Side-chain changes in a minibinder against a Lactococcus ASCH domain protein

The target was an ASCH domain-containing protein from Lactococcus, and the sequence used may represent one domain of it. Its binding site spanned helices, strands and loops, combining helical surfaces rich in glutamate and nonpolar side chains with a loop of aromatic and small polar residues.

Target sequence: MKALEQAYWQKFKAATNIASPLFGSSWSFGNTAKMADDLGQLVLEGKKTGTTSALAFYELEGAALPRANKVYDMLLNGANDPIAILQTKKVKRFMFNDVTEEMARLEGEGDLSIAYWQAAHREVFKTAFARENLTYDEANLALIYEEFEVIYK

The starting binder, a helical protein of 90 residues: SEEERRERRRERLRRLLGMTDEEFAELRRMNRGVVEEGEDVDVEEFRALYQRVEAREGNLLIDEEFLLQILQHADSEDELFDFIGKAIFA

All structures and effects on binding were evaluated computationally, and none was measured.

In the starting model, arginines on the binder's first helix faced target E61 and E132. A binder loop carrying L61 and D63 ran alongside target N31, and F66 in the fourth helix lay against the same stretch. Binder F83 and K86 in the fifth helix rested on target W27, while binder F89 reached target F57, V124 and A128. Each variant was made from the best design so far, called the current lead, and compared with it.

The first variant combined E57->Q with L61->G, and predicted binding was reduced. Binder E57 had only grazed target R131, whereas binder L61 had lain against target T127 and A128 and made a backbone hydrogen bond to N31. The variant could not be placed reliably on the target. Glycine removes a nonpolar side chain and loosens a loop, a plausible cause, although neither substitution was tested alone.

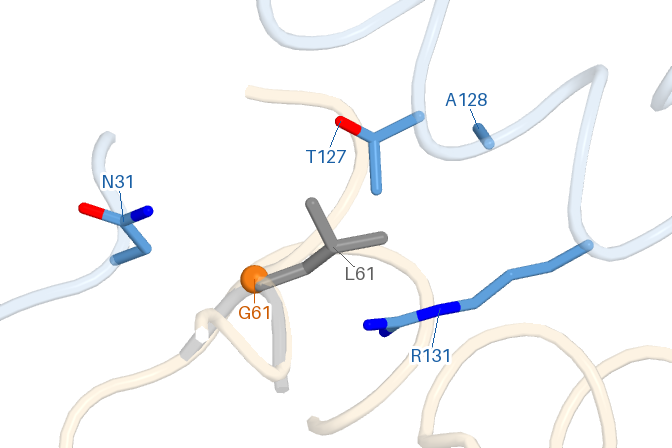
L61->G laid onto the earlier design's pose near target N31, T127 and A128, with the old side chain in gray, the new residue in orange and target residues in blue. The close-ups each come from a single predicted structure, whose polar contacts are dashed; the text counts only contacts that most of the models share.

Pairing R5->K with D63->R was predicted to weaken binding. Binder R5 had touched target E61, and binder D63 had rested on target T32 while sharing a main-chain hydrogen bond with N31. No dependable model of the new complex emerged, so the loss could not be traced to either position. The starting design remained the current lead.

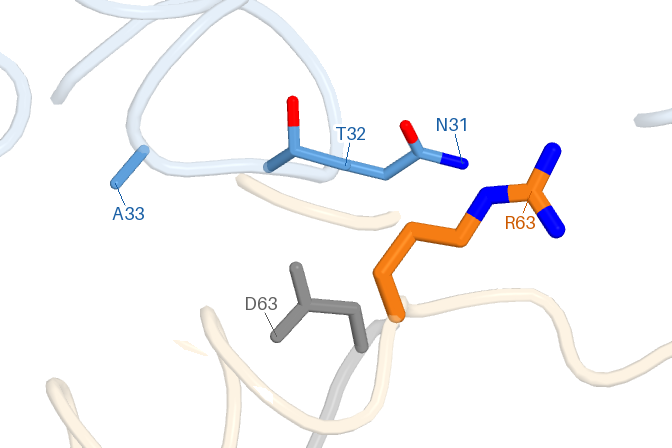
D63->R beside target N31, T32 and A33.

With R12->S, in the first helix, the modelled interaction got stronger. The arginine had contacted target L60 and E132 and formed a salt bridge with E61. Serine instead made a hydrogen bond to target E132, and the salt bridge from binder R9 to target E61 disappeared too. A gain despite these losses suggested that arginine fitted this spot poorly, even with acidic neighbors. The variant became the current lead.

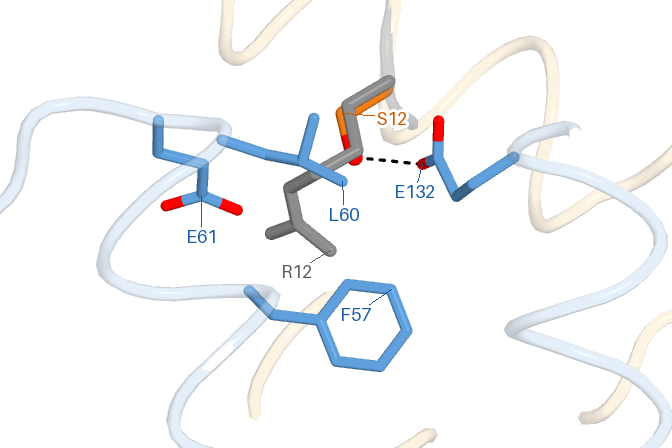
R12->S among target F57, L60, E61 and E132.

At the same position, S12->F was predicted to strengthen binding greatly. The serine's hydrogen bond gave way to a ring nestled against target F57, L60, E61 and E132. Binder R9 regained its salt bridge, and binder R8 reached the backbone of target E59, although binder L16 and L61 each lost some packing. The likely lesson was that this acidic-looking patch offered a nonpolar surface, formed by phenylalanine, leucine and the carbon stems of the glutamates. F12 was carried forward.

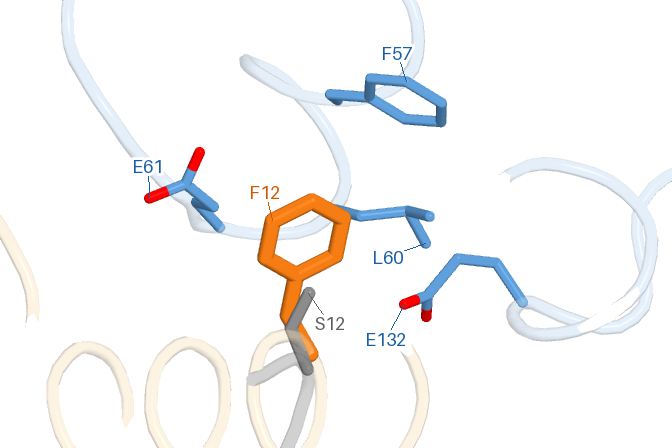
S12->F with target F57, L60, E61 and E132.

The combination of R15->Y and F83->T was computed to be highly unfavorable. Binder R15 had formed a salt bridge with target E132, and binder F83 had covered target W27 and L76. Tyrosine carries no positive charge, while threonine is small and tends to suit helices poorly. Either substitution could have been responsible, and without a trustworthy bound structure their effects stayed unresolved.

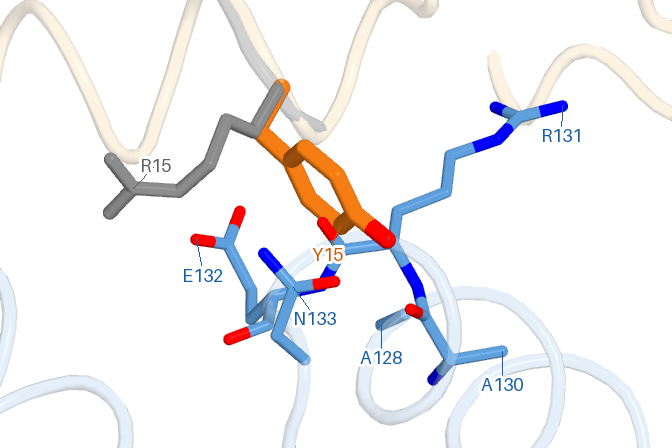
R15->Y laid onto the earlier design's pose, near target R131, E132 and N133.

Predicted binding was sharply reduced by I62->T together with K86->L. Binder I62, in the loop, had made only marginal contact with target N31, and binder K86 had leaned on target W27. The variant's position on the target was uncertain. Losing the long, charged side chain at 86 may have mattered, but so may a change in how the loop was supported. Neither substitution was kept.

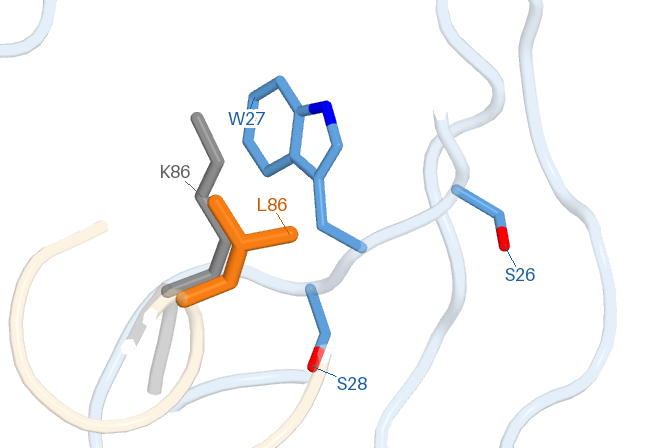
K86->L next to target S26, W27 and S28.

The single substitution R8->T made the modelled interaction weaker. From the first helix, arginine had donated hydrogen bonds to the backbone of target E59 and L60, whereas threonine scarcely reached target L60 and E61. New contacts from binder R9 and E57 did not compensate. The position apparently benefited from a long donor able to reach the target's carbonyl groups, and R8 stayed.

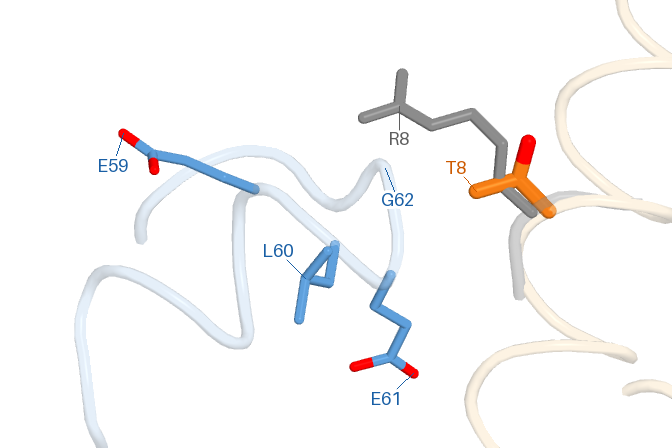
R8->T opposite target E59, L60, E61 and G62.

Near the binder's C terminus, K86->R with A90->S was predicted to be advantageous. Arginine kept the contact with target W27 and added a salt bridge to E146. Serine stayed against target F29, as alanine had, and added hydrogen bonds involving backbone atoms with target G30, K48 and T51. Binder R9, I62 and F66 also gained packing. The added polar contacts offered a reasonable explanation, though neither substitution could be credited individually. Both entered the current lead.

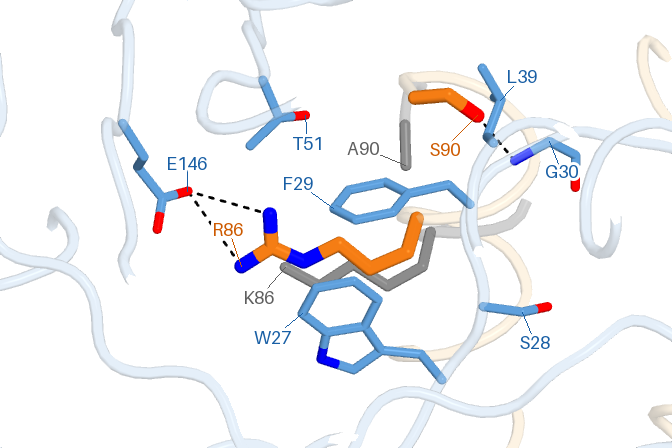
A90->S and K86->R with target W27, F29, G30, T51 and E146.

In the fifth helix, E79->H and F83->M together improved predicted binding. Binder E79 had sat close to the like charge of target E5, and histidine instead hydrogen-bonded to both the side chain and backbone of target S26. Methionine retained the phenylalanine's contact with target W27 but not those with S28 and L76. Trading repulsion for hydrogen bonds may have outweighed the lost packing, although binder D75 now approached target E5 and the substitutions were not separated. The pair was carried forward.

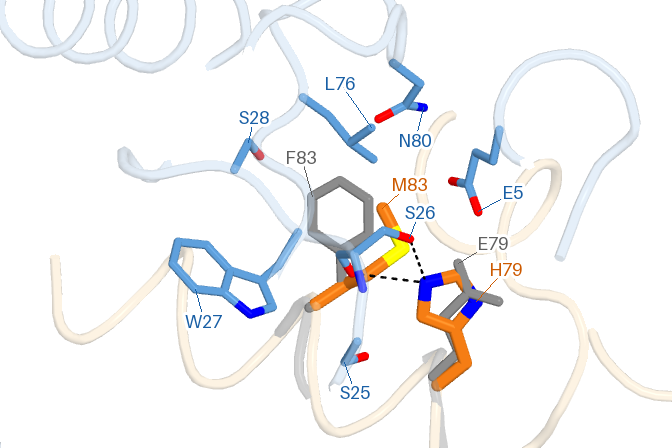
F83->M and E79->H near target E5, S26, W27, S28 and L76.

F66->Y, in the fourth helix, left predicted binding essentially unchanged. Both rings lay against target N31, T32, A33 and G78. Tyrosine added a hydrogen bond to target S28 and lost the contact with A36. A hydroxyl must shed water to bond at an interface, which may explain the lack of net gain. The current lead kept F66.

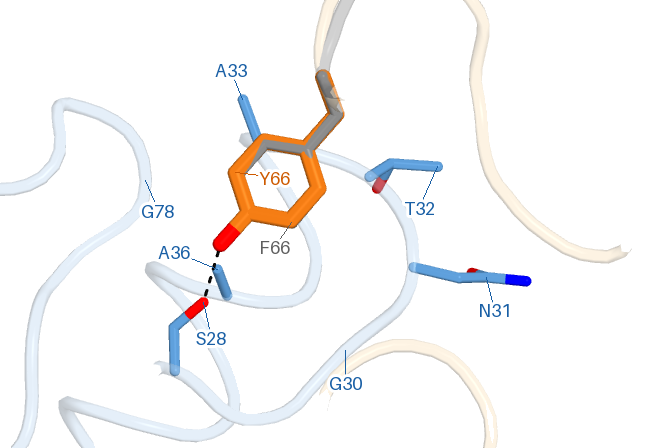
F66->Y beside target S28, N31, T32, A33, A36 and G78.

A variant bearing F12->Y and L60->S was computed to be about neutral. Tyrosine occupied the same patch of target F57, L60, E61 and E132, consistent with the aromatic ring being the useful feature. Binder position 60 only brushed target R131 as either leucine or serine, and binder I62 lost its contact with target N31. The variant was not adopted.

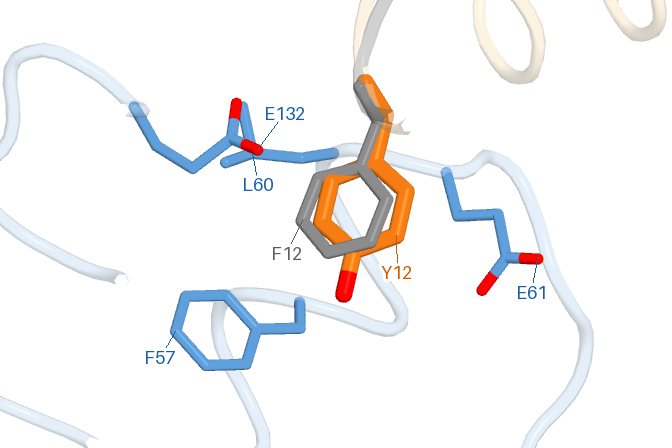
F12->Y among target F57, L60, E61 and E132.

The double reversion R86->K and S90->A was predicted to be tolerated, with little change either way. Lysine held both the contact with target W27 and the salt bridge to E146, while alanine retained only a backbone hydrogen bond to target T51. The contacts did not explain why undoing a previously favorable pair cost so little, though the fifth helix had changed in the meantime. The current lead retained R86 and S90.

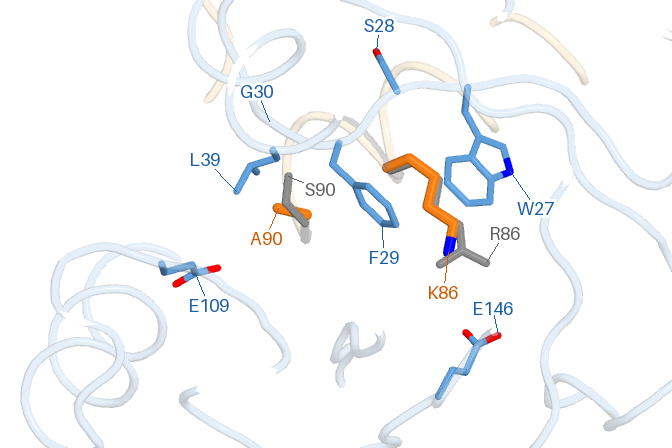
S90->A and R86->K with target W27, F29, G30 and E146.

After F66->L, the modelled interaction was about as strong as before. Leucine still touched target N31 and T32 but no longer reached A33, A36 or G78, and binder I62 and Q69 lost contacts as well. Taken with the tyrosine variant, this suggested that covering target N31 and T32 was sufficient and did not require a ring. F66 remained.

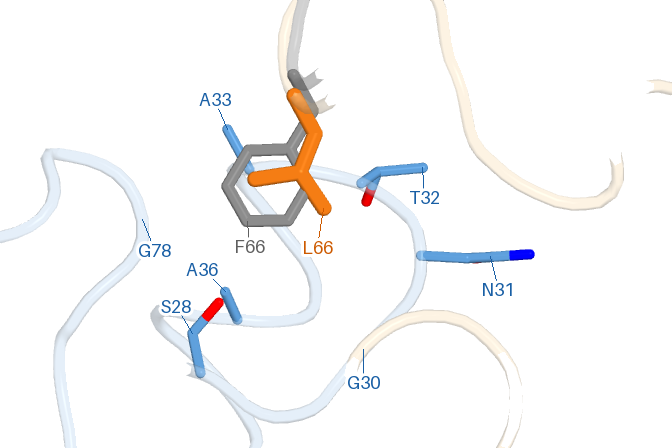
F66->L near target N31, T32, A33, A36 and G78.

On its own, R86->K had no appreciable effect on predicted binding. In this model lysine lay against target W27 and F29 without the arginine's salt bridge to E146. That bridge therefore seemed dispensable, with either long, basic side chain able to lie along the tryptophan. The current lead was left as it was.

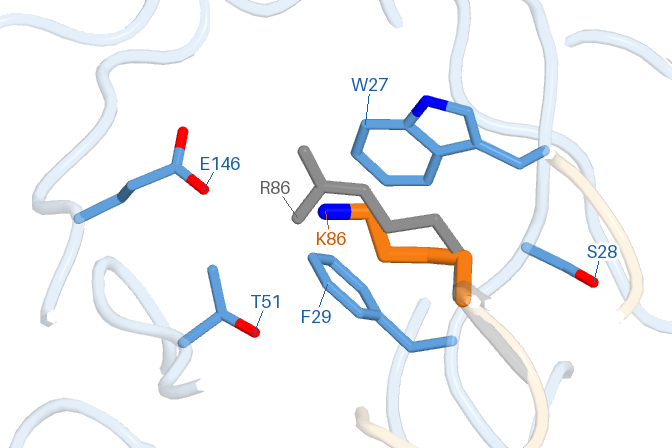
R86->K with target W27, F29 and E146.

The loop substitution D63->Y was computed to be neither favorable nor unfavorable. Tyrosine preserved the main-chain hydrogen bond to target N31 and the contact with T32, and added packing against N31. Meanwhile, binder A87 lost its own main-chain bond to target N31, and binder F66 lost touch with target G78. A bond made through the backbone can survive a change of side chain, which probably contributed to the tolerance. D63 was retained.

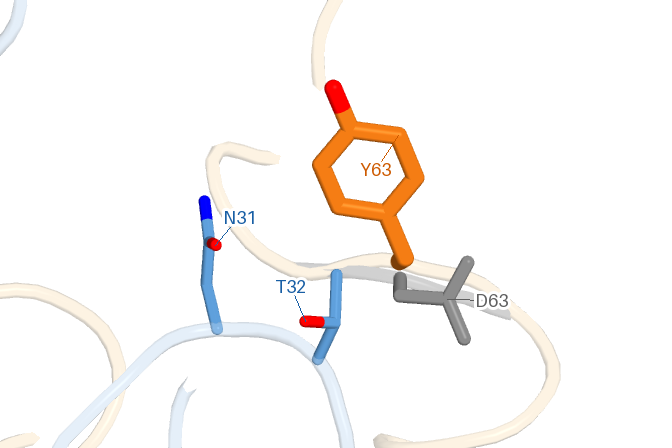
D63->Y alongside target N31 and T32.

With N59->R, in the same loop, predicted binding stayed about level. Asparagine had made a backbone hydrogen bond to target R131, which arginine hardly contacted, while binder L61 regained its packing on target A128. These small changes may have offset each other, and the substitution was not kept.

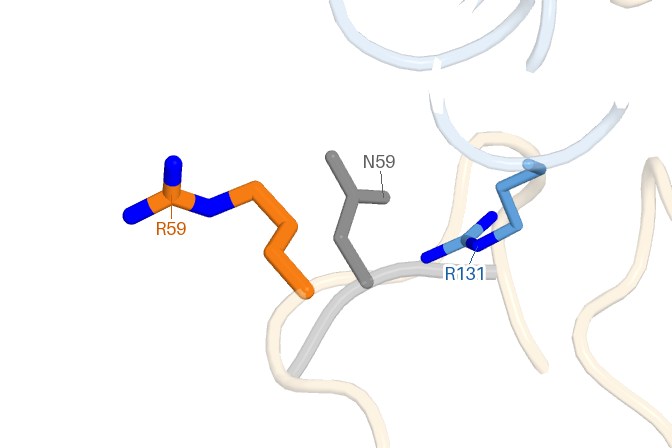
N59->R next to target R131.

The best design overall carried R12->F, E79->H, F83->M, K86->R and A90->S. Its predicted binding was greatly improved over the start, and its interface was modelled with confidence.

Final sequence: SEEERRERRREFLRRLLGMTDEEFAELRRMNRGVVEEGEDVDVEEFRALYQRVEAREGNLLIDEEFLLQILQHADSEDHLFDMIGRAIFS

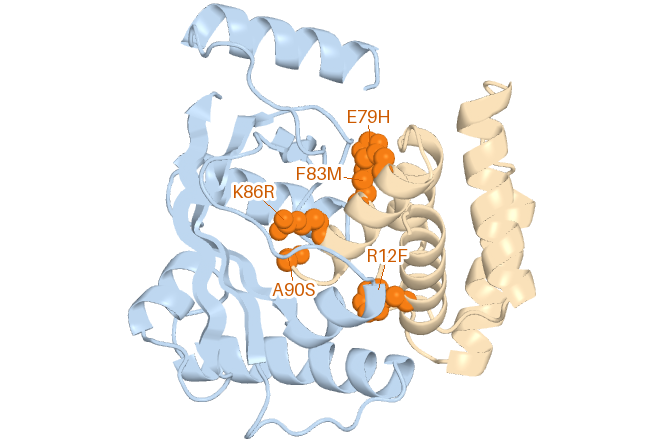
The whole final complex, with the target in pale blue, the binder in pale orange and the side chains that differ from the start as orange spheres.

The predictions most clearly favored an aromatic ring at binder position 12, either phenylalanine or tyrosine, set against target F57 and L60. Around it, the best design used arginines, with R8 reaching the target backbone and R9 and R15 pairing with target E61 and E132. Along the target's loop, the models favored histidine at binder 79 together with methionine at 83, facing target S26 and W27, and accepted arginine or lysine at 86. Binder L61 and F89 supplied nonpolar contacts to the target helix spanning V124 to A128, though F89 was never varied. There was more freedom at binder 66, which took phenylalanine, tyrosine or leucine, at 63, which took aspartate or tyrosine, and at 90, which took serine or alanine.

The predictions argued against arginine or serine at binder position 12 and against shortening R8 to threonine. They also suggested caution with glycine at 61, arginine at 63, tyrosine at 15, threonine at 62 or 83, and leucine at 86, although each of these was seen only as part of an unfavorable pair.